Engineer: The target is GTP-dependent dephospho-CoA kinase from a Nitrososphaerota archaeon: MEVKNLPEKYRDFLKRPFGELITSSKPSLQEINSIIKDPSYLITVGDASSENISELGIKSNIQIIDLMERRNKRTFPNLTWNEKRSINNPPGTLSTESIILLRDLIKQKIDSLIIVDGEEDLLALPSILFAPINAHVLYGQPNEGLVIVSITESLKVKVYDILSEMGFDKNILKY

The starting nanobody, numbered sequentially along its chain, is: EVQLVESGGGVVQPGGSLRLSCVASRIISRIKAMAWYRQTPGNQRDWLATINSYGRTKYADSVKGRFTVSRDNAKNTVYLQMNSLRPEDTALYYCRDNLYDYWGQGTLVTVSS

Predicted structure:
Amino acid sequence: MEVKNLPEKYRDFLKRPFGELITSSKPSLQEINSIIKDPSYLITVGDASSENISELGIKSNIQIIDLMERRNKRTFPNLTWNEKRSINNPPGTLSTESIILLRDLIKQKIDSLIIVDGEEDLLALPSILFAPINAHVLYGQPNEGLVIVSITESLKVKVYDILSEMGFDKNILKY
Amino acid sequence: EVQLVESGGGVVQPGGSLRLSCVASRIISRIKAMAWYRQTPGNQRDWLATINSYGRTKYADSVKGRFTVSRDNAKNTVYLQMNSLRPEDTALYYCRDNLYDYWGQGTLVTVSS
Repeated sequence: MEVKNLPEKYRDFLKRPFGELITSSKPSLQEINSIIKDPSYLITVGDASSENISELGIKSNIQIIDLMERRNKRTFPNLTWNEKRSINNPPGTLSTESIILLRDLIKQKIDSLIIVDGEEDLLALPSILFAPINAHVLYGQPNEGLVIVSITESLKVKVYDILSEMGFDKNILKY
Repeated sequence: EVQLVESGGGVVQPGGSLRLSCVASRIISRIKAMAWYRQTPGNQRDWLATINSYGRTKYADSVKGRFTVSRDNAKNTVYLQMNSLRPEDTALYYCRDNLYDYWGQGTLVTVSS
């Protein structure tokens, strides 16, 4: 399994949100709808963000979880998904396997639950890269709240550059 | 199916320590995530800590710095080391396989003078 580490120069950069931050510990439907105004393709990254969004009745096209923070609620986010996939992504890394899976699921518009063995945080990067323009990627910012990323071409270019500097082959990064 | 058996509960004074054990019927290195929860009467179970197959750990804010989750693959056991115990830590403590929602029967911890 081929994996890449995030270069040190990007660690502090990635601590800042890639999108709009809702600083509530449990975002309301109104707060989310103020940012996501039209129906769109939606990806949630993280156990808490996936559970919170599902509890509000919002359907995600892709949920990415690592099982590390399962509150005392029911097991998985709502089981409305047609596809369930398991992937290995060692902590602190991003695997080629994860990038290829996300690319293929997003391009084929296959609504999926992805269960990550390891750590799911960096999967936000390929999610942003491959998601359609005007899609949204939601993830938890530790100790700060929920980030909602609205996908633009300029953001995809920035993420492409990050993934390329991590050492991934440009052919797997083609979006 | 997996069976999980907690042990190590008991009575301890405030400020004391206990180490809980969770023995699994399956090889724990193949279980994606094992977690500890606790429950007081009339309340939902509260998540405390998780350890995954890579040894990565995560803690609830209420116990961070006082509780440590660890594992010993040779003994097929996950541990919860609890330090600086307080009366509010009195609860029934459970371990859980977070993927398949398998729970142990629980072990009782009482913190009182």

Analyst: All structures and effects on binding here come from computational prediction, not laboratory measurement.

Engineer: What does K32R+S53D+N98G do to the nanobody?

Analyst: The predicted effect is strongly negative, and the variant has no reliable placement on the target. In the starting binder, Ser53 in CDR2 hydrogen-bonds to target Asp117, and Asn98 in CDR3 to target Leu67 and Arg70, while Lys32 in CDR1 only grazes the surface. An aspartate facing Asp117 could be repelled, though the mutations cannot be judged separately. The starting design remains the baseline.

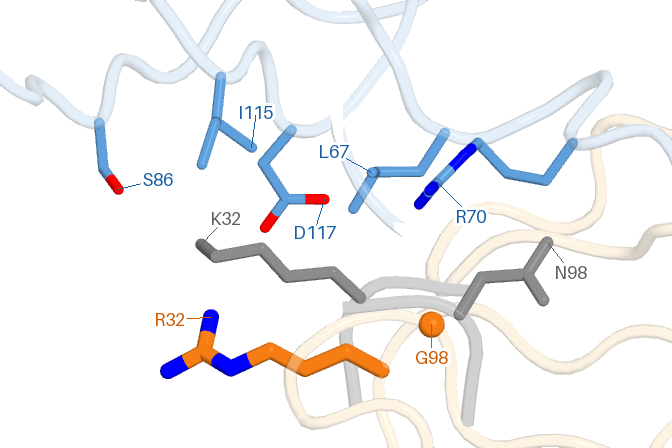
K32R and N98G are laid onto the earlier pose near target Leu67, Arg70 and Asp117, with old side chains gray, new ones orange and target residues blue. Only one of the repeated predictions is pictured each time, with dashes for its possible hydrogen bonds; the text counts only contacts that most of the models share.

Engineer: How about T50N+L99I?

Analyst: Predicted affinity is far lower, so neither is kept. Binder Thr50 in CDR2 rests against target Met68 and hydrogen-bonds to its backbone, while binder Leu99 in CDR3 lies against target Leu67 and Ile115. Asparagine lacks threonine's methyl group, and isoleucine branches closer to the backbone than leucine. Either might spoil the fit, but the new contacts are too uncertain to tell.

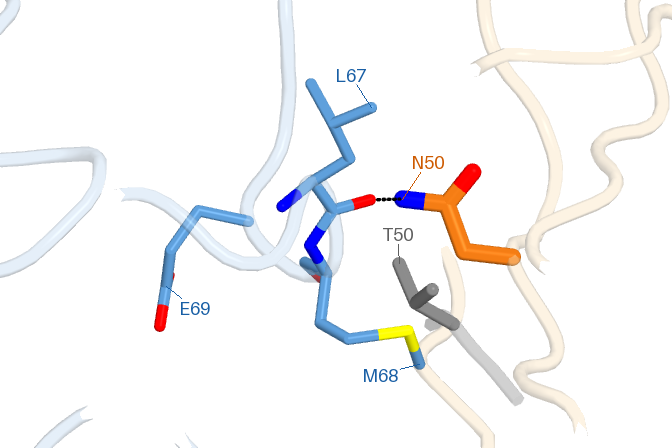
T50N is shown with target Leu67, Met68 and Glu69.

Engineer: And K32N+S53I?

Analyst: That pair is expected to hurt badly, and the baseline stands. No trustworthy complex emerges. Binder Lys32 has little contact to lose, but isoleucine cannot reproduce the hydrogen bond from the Ser53 hydroxyl to target Asp117, which is one plausible cost.

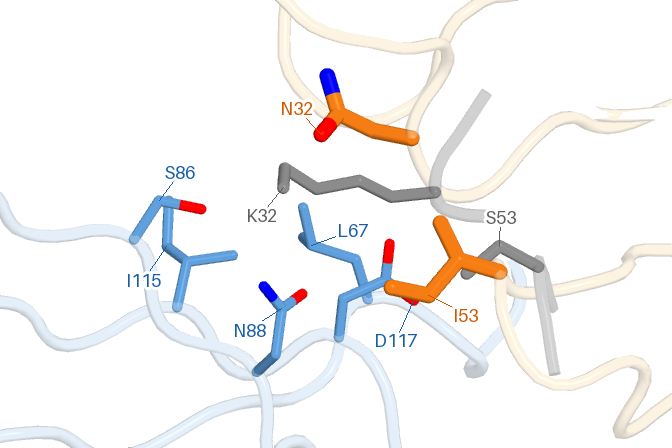
K32N and S53I appear with target Ser86, Asn88 and Asp117.

Engineer: What happens with K58H+L99W?

Analyst: It is expected to reduce affinity sharply and is dropped. Binder Lys58 in CDR2 lies along target Met68 and forms a salt bridge with Glu69, which a shorter, mostly neutral histidine would probably lose. Tryptophan also adds bulk where binder Leu99 meets target Leu67 and Ile115. Where either new side chain settles is unclear.

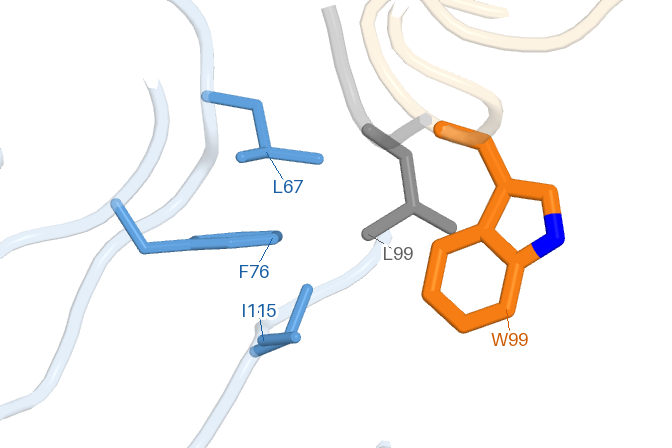
L99W is overlaid on the earlier pose beside target Leu67, Phe76 and Ile115.

Engineer: What about K32R+K58W?

Analyst: The predicted effect is very negative, with no dependable binding geometry, so the baseline is unchanged. Arginine preserves the charge at the binder's lightly engaged position 32. Tryptophan removes the charge that pairs with target Glu69, which seems the likelier problem.

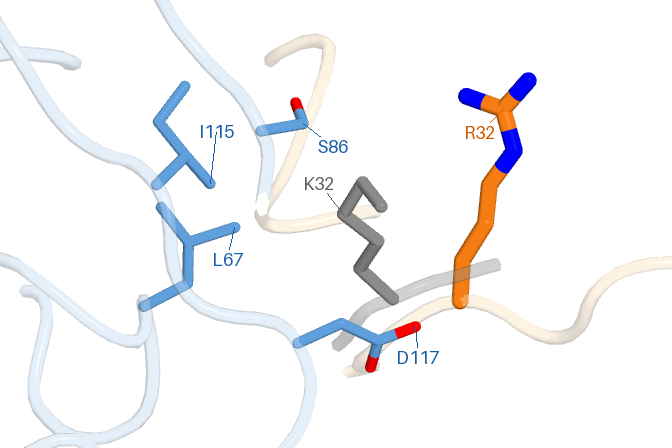
K32R is placed on the earlier pose with target Leu67, Ser86, Ile115 and Asp117.

Engineer: How does N52R+K58D fare?

Analyst: Predicted affinity is much lower, and both are discarded. Binder Asn52 in CDR2 touches target Met68 and hydrogen-bonds to the Gly118 backbone. The variant's contacts are unresolved, but arginine may not preserve that bond, and aspartate at 58 would face target Glu69 with a like charge.

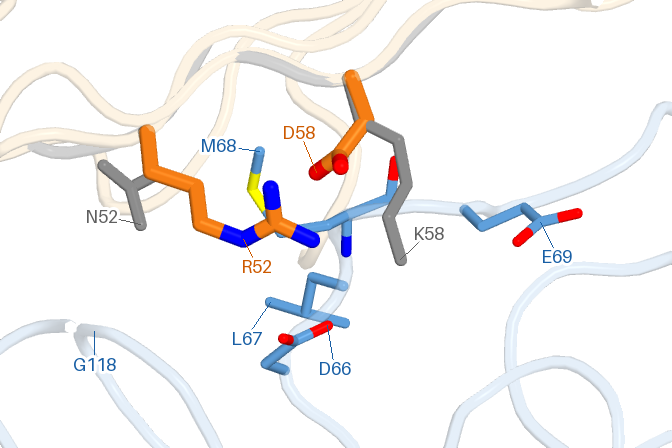
N52R and K58D are superimposed on the earlier pose near target Met68, Glu69 and Gly118.

Engineer: And A33L+N98L?

Analyst: This is expected to enhance affinity, and it becomes the baseline. In CDR1, binder Ala33 touches target Leu67, whereas Leu33 rests against Asp117. Binder Leu98 gives up asparagine's hydrogen bonds for nonpolar contact with target Leu67, a natural match between aliphatic side chains.

Elsewhere, the backbones of binder Ser53 and Leu99 gain hydrogen bonds to target Asp117 and Lys84, respectively, although Leu99 leaves Leu67. Binder Arg96 also no longer sits close to the like-charged target Arg70. These changes may all contribute, and neither mutation can take sole credit.

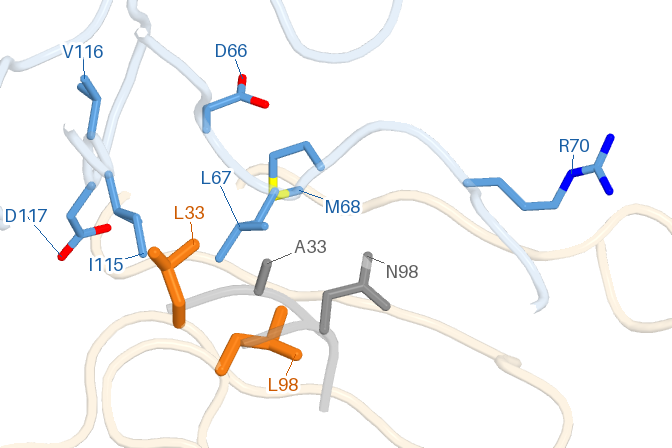
A33L and N98L are shown with target Leu67, Arg70 and Asp117.

Engineer: From that baseline, what does S53A+R56P do?

Analyst: It is expected to hurt considerably and is not carried forward. Alanine removes the binder hydroxyl that bonds to target Asp117. Proline removes the CDR2 salt bridge from binder Arg56 to target Asp66 and constrains the loop. Those losses may be why no convincing arrangement appears.

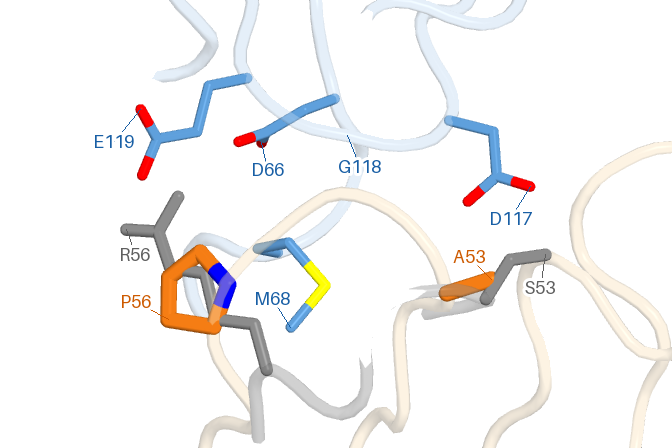
R56P and S53A are laid onto the earlier pose beside target Asp66, Met68 and Asp117.

Engineer: What about T50M+S53P?

Analyst: The predicted effect is again strongly negative, leaving the docking uncertain and the baseline intact. Binder Ser53 now bonds to target Asp117 through both backbone and side chain, and proline has neither an amide hydrogen nor a hydroxyl. Methionine might also crowd target Met68, which binder Thr50 already touches.

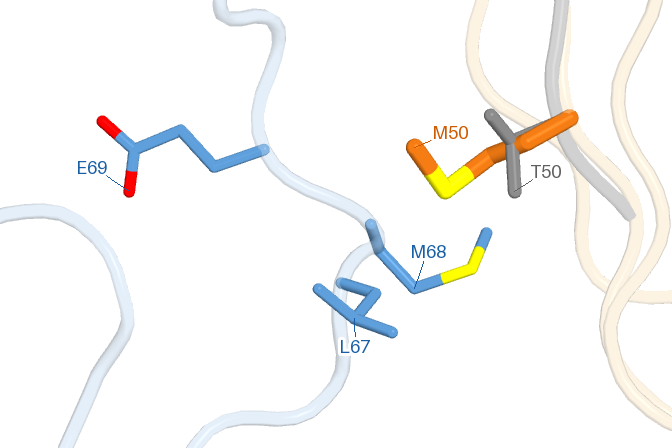
T50M is overlaid on the earlier pose with target Leu67, Met68 and Glu69.

Engineer: How does K32H+N52W+L99W compare?

Analyst: Predicted affinity is higher, and all three join the baseline. The binder shifts on the target. Its Leu99 has contacts with target Lys84, Ser86 and Ile115, whereas Trp99 spreads across Ser86, Ile87, Asn88 and Asp117 and bonds to Ser86 through its backbone. A broad ring plausibly suits this strand surface.

Binder Trp52 trades a hydrogen bond to the target's Gly118 backbone for one to the Asp66 backbone, and covers Leu67, Met68 and Asp117. Binder His32 makes less contact with Asp117 than lysine does, while framework Tyr37 gains a bond to the backbone of target Thr75. Since L99W is also in the unfavorable K58H+L99W, its value may depend on the surrounding residues.

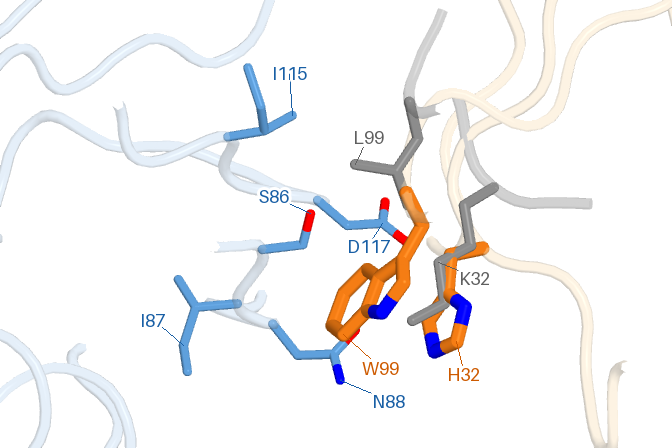
L99W and K32H appear with target Ser86, Ile87, Asn88 and Asp117.

Engineer: What happens with W52N+R56Y?

Analyst: The predicted effect is positive, so this is the new baseline. The binder's restored Asn52 only brushes the target, giving up tryptophan's broad contact. Binder Tyr56 loses arginine's contact with target Met68 and its current salt bridge to Glu119, and leans on Pro91 instead. Aromatic rings often pair well with proline, but with so much contact lost, the interface does not fully explain the gain.

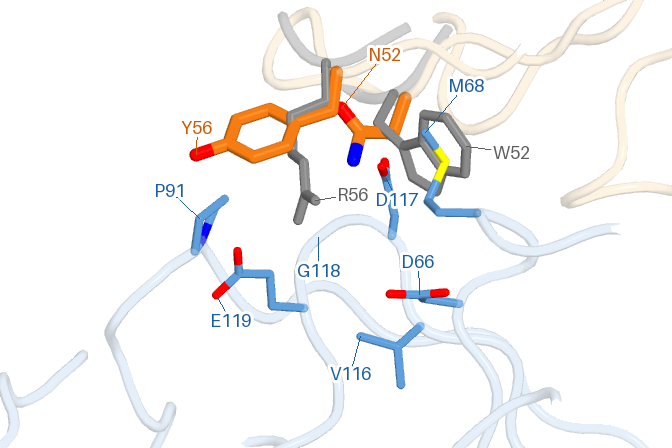
W52N and R56Y are shown with target Met68, Pro91, Asp117 and Glu119.

Engineer: And N52D+Y54W?

Analyst: A large reduction in affinity is expected, so the baseline holds. Binder Tyr54 in CDR2 fits against target Pro90, Pro91, Asp117 and Gly118. A larger ring may not fit there, and aspartate at 52 brings negative charge near target Asp117. Without a credible complex, both explanations stay tentative.

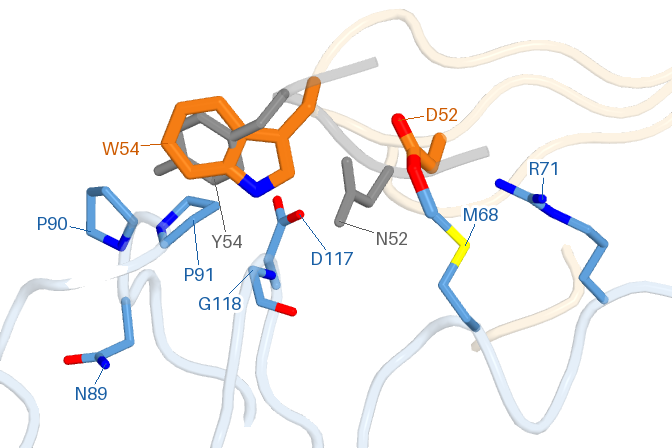
Y54W and N52D are drawn with target Pro90, Pro91, Asp117 and Gly118.

Engineer: What does N52Q+L98K give?

Analyst: Much lower predicted affinity and no settled binding mode, so it is set aside. Glutamine lengthens a binder side chain that scarcely meets the target. Lysine puts a charge where binder Leu98 meets nonpolar target Leu67, and shielding that charge from water could be costly.

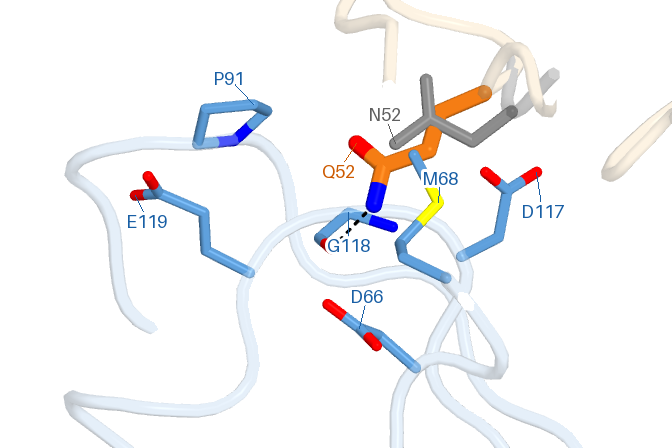
N52Q appears with target Met68, Asp117 and Gly118.

Engineer: How about T50N+S53R?

Analyst: It is expected to hurt greatly, and neither mutation stays. Binder Thr50 now makes only glancing contact, while Ser53 retains its bonds to target Asp117. Arginine could complement that acid, yet the variant cannot be placed reliably. Serine's short reach may matter more here than an opposite charge.

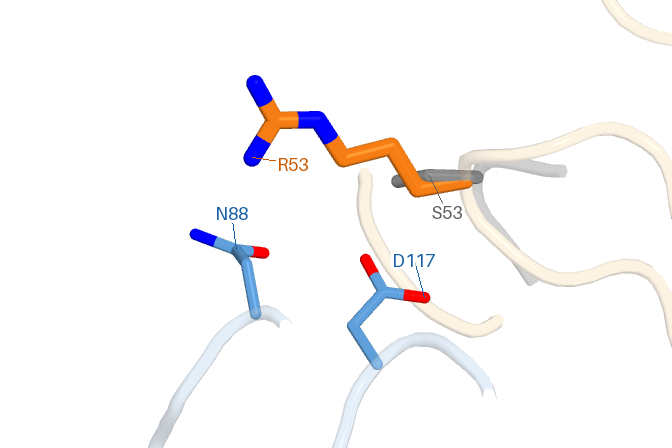
S53R is shown beside target Asn88 and Asp117.

Engineer: What about L33V+L98V+W99I?

Analyst: Predicted affinity is far lower, so the baseline is retained. Binder Val33 and Val98 still touch target Asp117 and Leu67, respectively, but Ile99 sits on target Ile115, abandoning tryptophan's strand contacts and backbone bond. The binder shifts, and its framework Tyr37 and Asp46 lose target Thr75 and Lys73. Binder Asn52 and Lys58 regain their links to target Gly118 and Glu69, apparently without making up the difference.

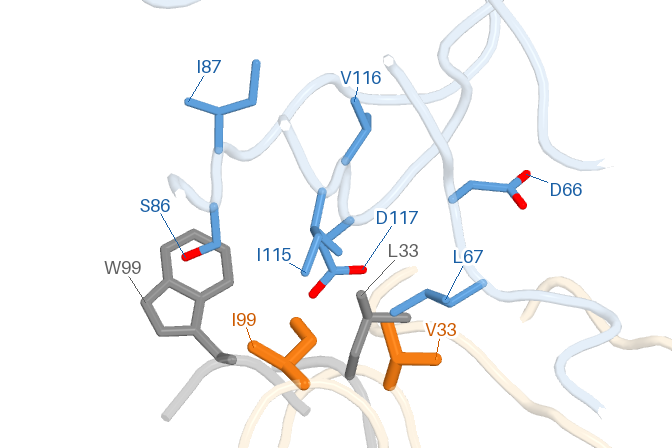
W99I and L33V are drawn with target Ser86, Ile87, Ile115 and Asp117.

Engineer: How does L33F+N52Y+L98P fare?

Analyst: Its predicted effect is heavily negative, with no well-defined complex, and it is dropped. Aromatic rings replace binder Leu33 and Asn52, both near target Asp117, and might crowd each other. Bulk at 52 alone is a weak explanation, given the earlier Trp52 baseline. Proline could also distort CDR3 where binder Leu98 meets target Leu67.

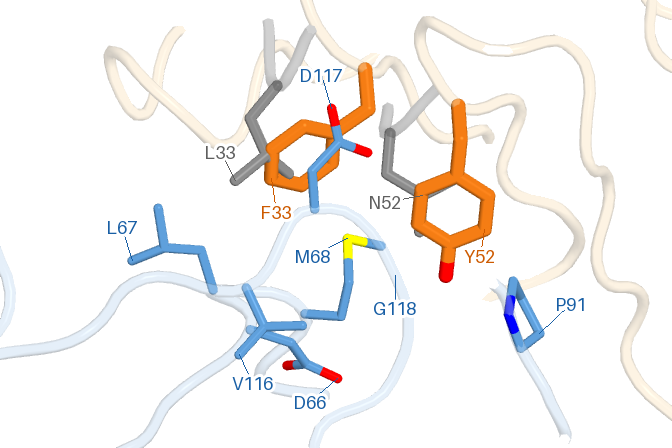
L33F and N52Y appear with target Leu67, Met68 and Asp117.

Engineer: And L33K+W99R?

Analyst: They are expected to reduce affinity substantially, leaving the baseline as it is. Binder Leu33 and Trp99 both lie against target Asp117, yet positive charges in their place yield no secure placement. Flexible, charged side chains may be poor substitutes for that close packing.

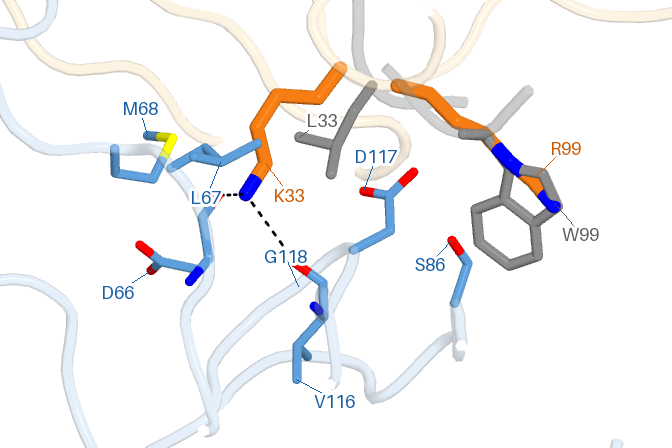
L33K and W99R are shown with target Leu67, Ser86 and Asp117.

Engineer: What does T50D+L98I do?

Analyst: Predicted affinity is much lower, and neither is adopted. Aspartate adds charge where binder Thr50 skims nonpolar target Leu67 and Met68, and isoleucine reshapes the side chain that binder position 98 presents to Leu67. Either could interfere, but the new geometry is too doubtful to say.

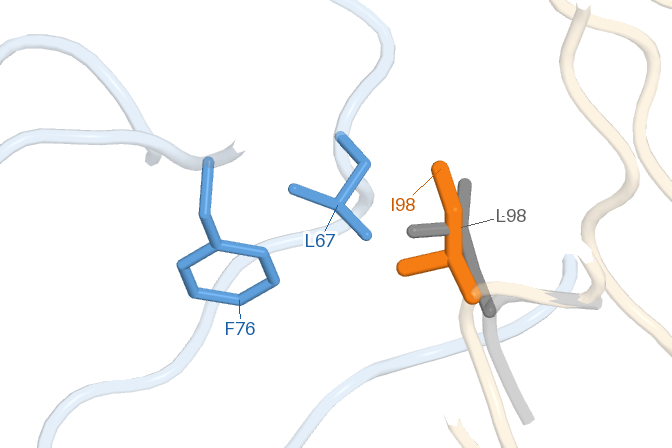
L98I is laid onto the earlier pose near target Leu67 and Phe76.

Engineer: Which design is best overall?

Analyst: The baseline carrying K32H+A33L+R56Y+N98L+L99W, with position 52 back at asparagine. Its predicted affinity is far higher than the starting design's, and its modelled interface is confident. The sequence is: EVQLVESGGGVVQPGGSLRLSCVASRIISRIHLMAWYRQTPGNQRDWLATINSYGYTKYADSVKGRFTVSRDNAKNTVYLQMNSLRPEDTALYYCRDLWYDYWGQGTLVTVSS

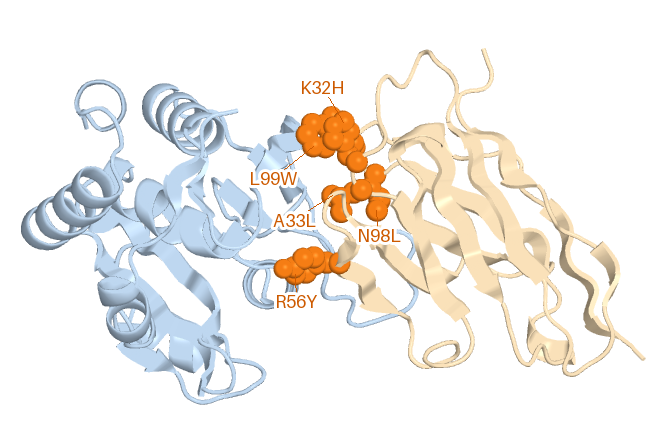
The whole final complex shows the target in pale blue and the binder in pale orange, with side chains that differ from the start as orange spheres.

Engineer: What does this target want from a binder?

Analyst: The predictions favor close packing around target Asp117, with binder Leu33 against it and the small, polar Ser53 hydrogen-bonded to it. They favor a broad aromatic at binder 99 over target Ser86 to Asn88, leucine at 98 against target Leu67, and tyrosines at 54 and 56 by target Pro91. Binder Lys58 adds contact with target Met68. The framework participates too, with Tyr37 and Trp103 at target Thr75, and Asp46 and Trp47 at target Lys73.

The predictions disfavor every variant that replaces binder Thr50, Ser53 or Lys58, introduces proline into the contacting loops, or adds charge at 33, 52, 98 or 99. Even positive charge near target Asp117 brings no predicted benefit. Because the mutations always come in groups, these preferences are best supported as a combination.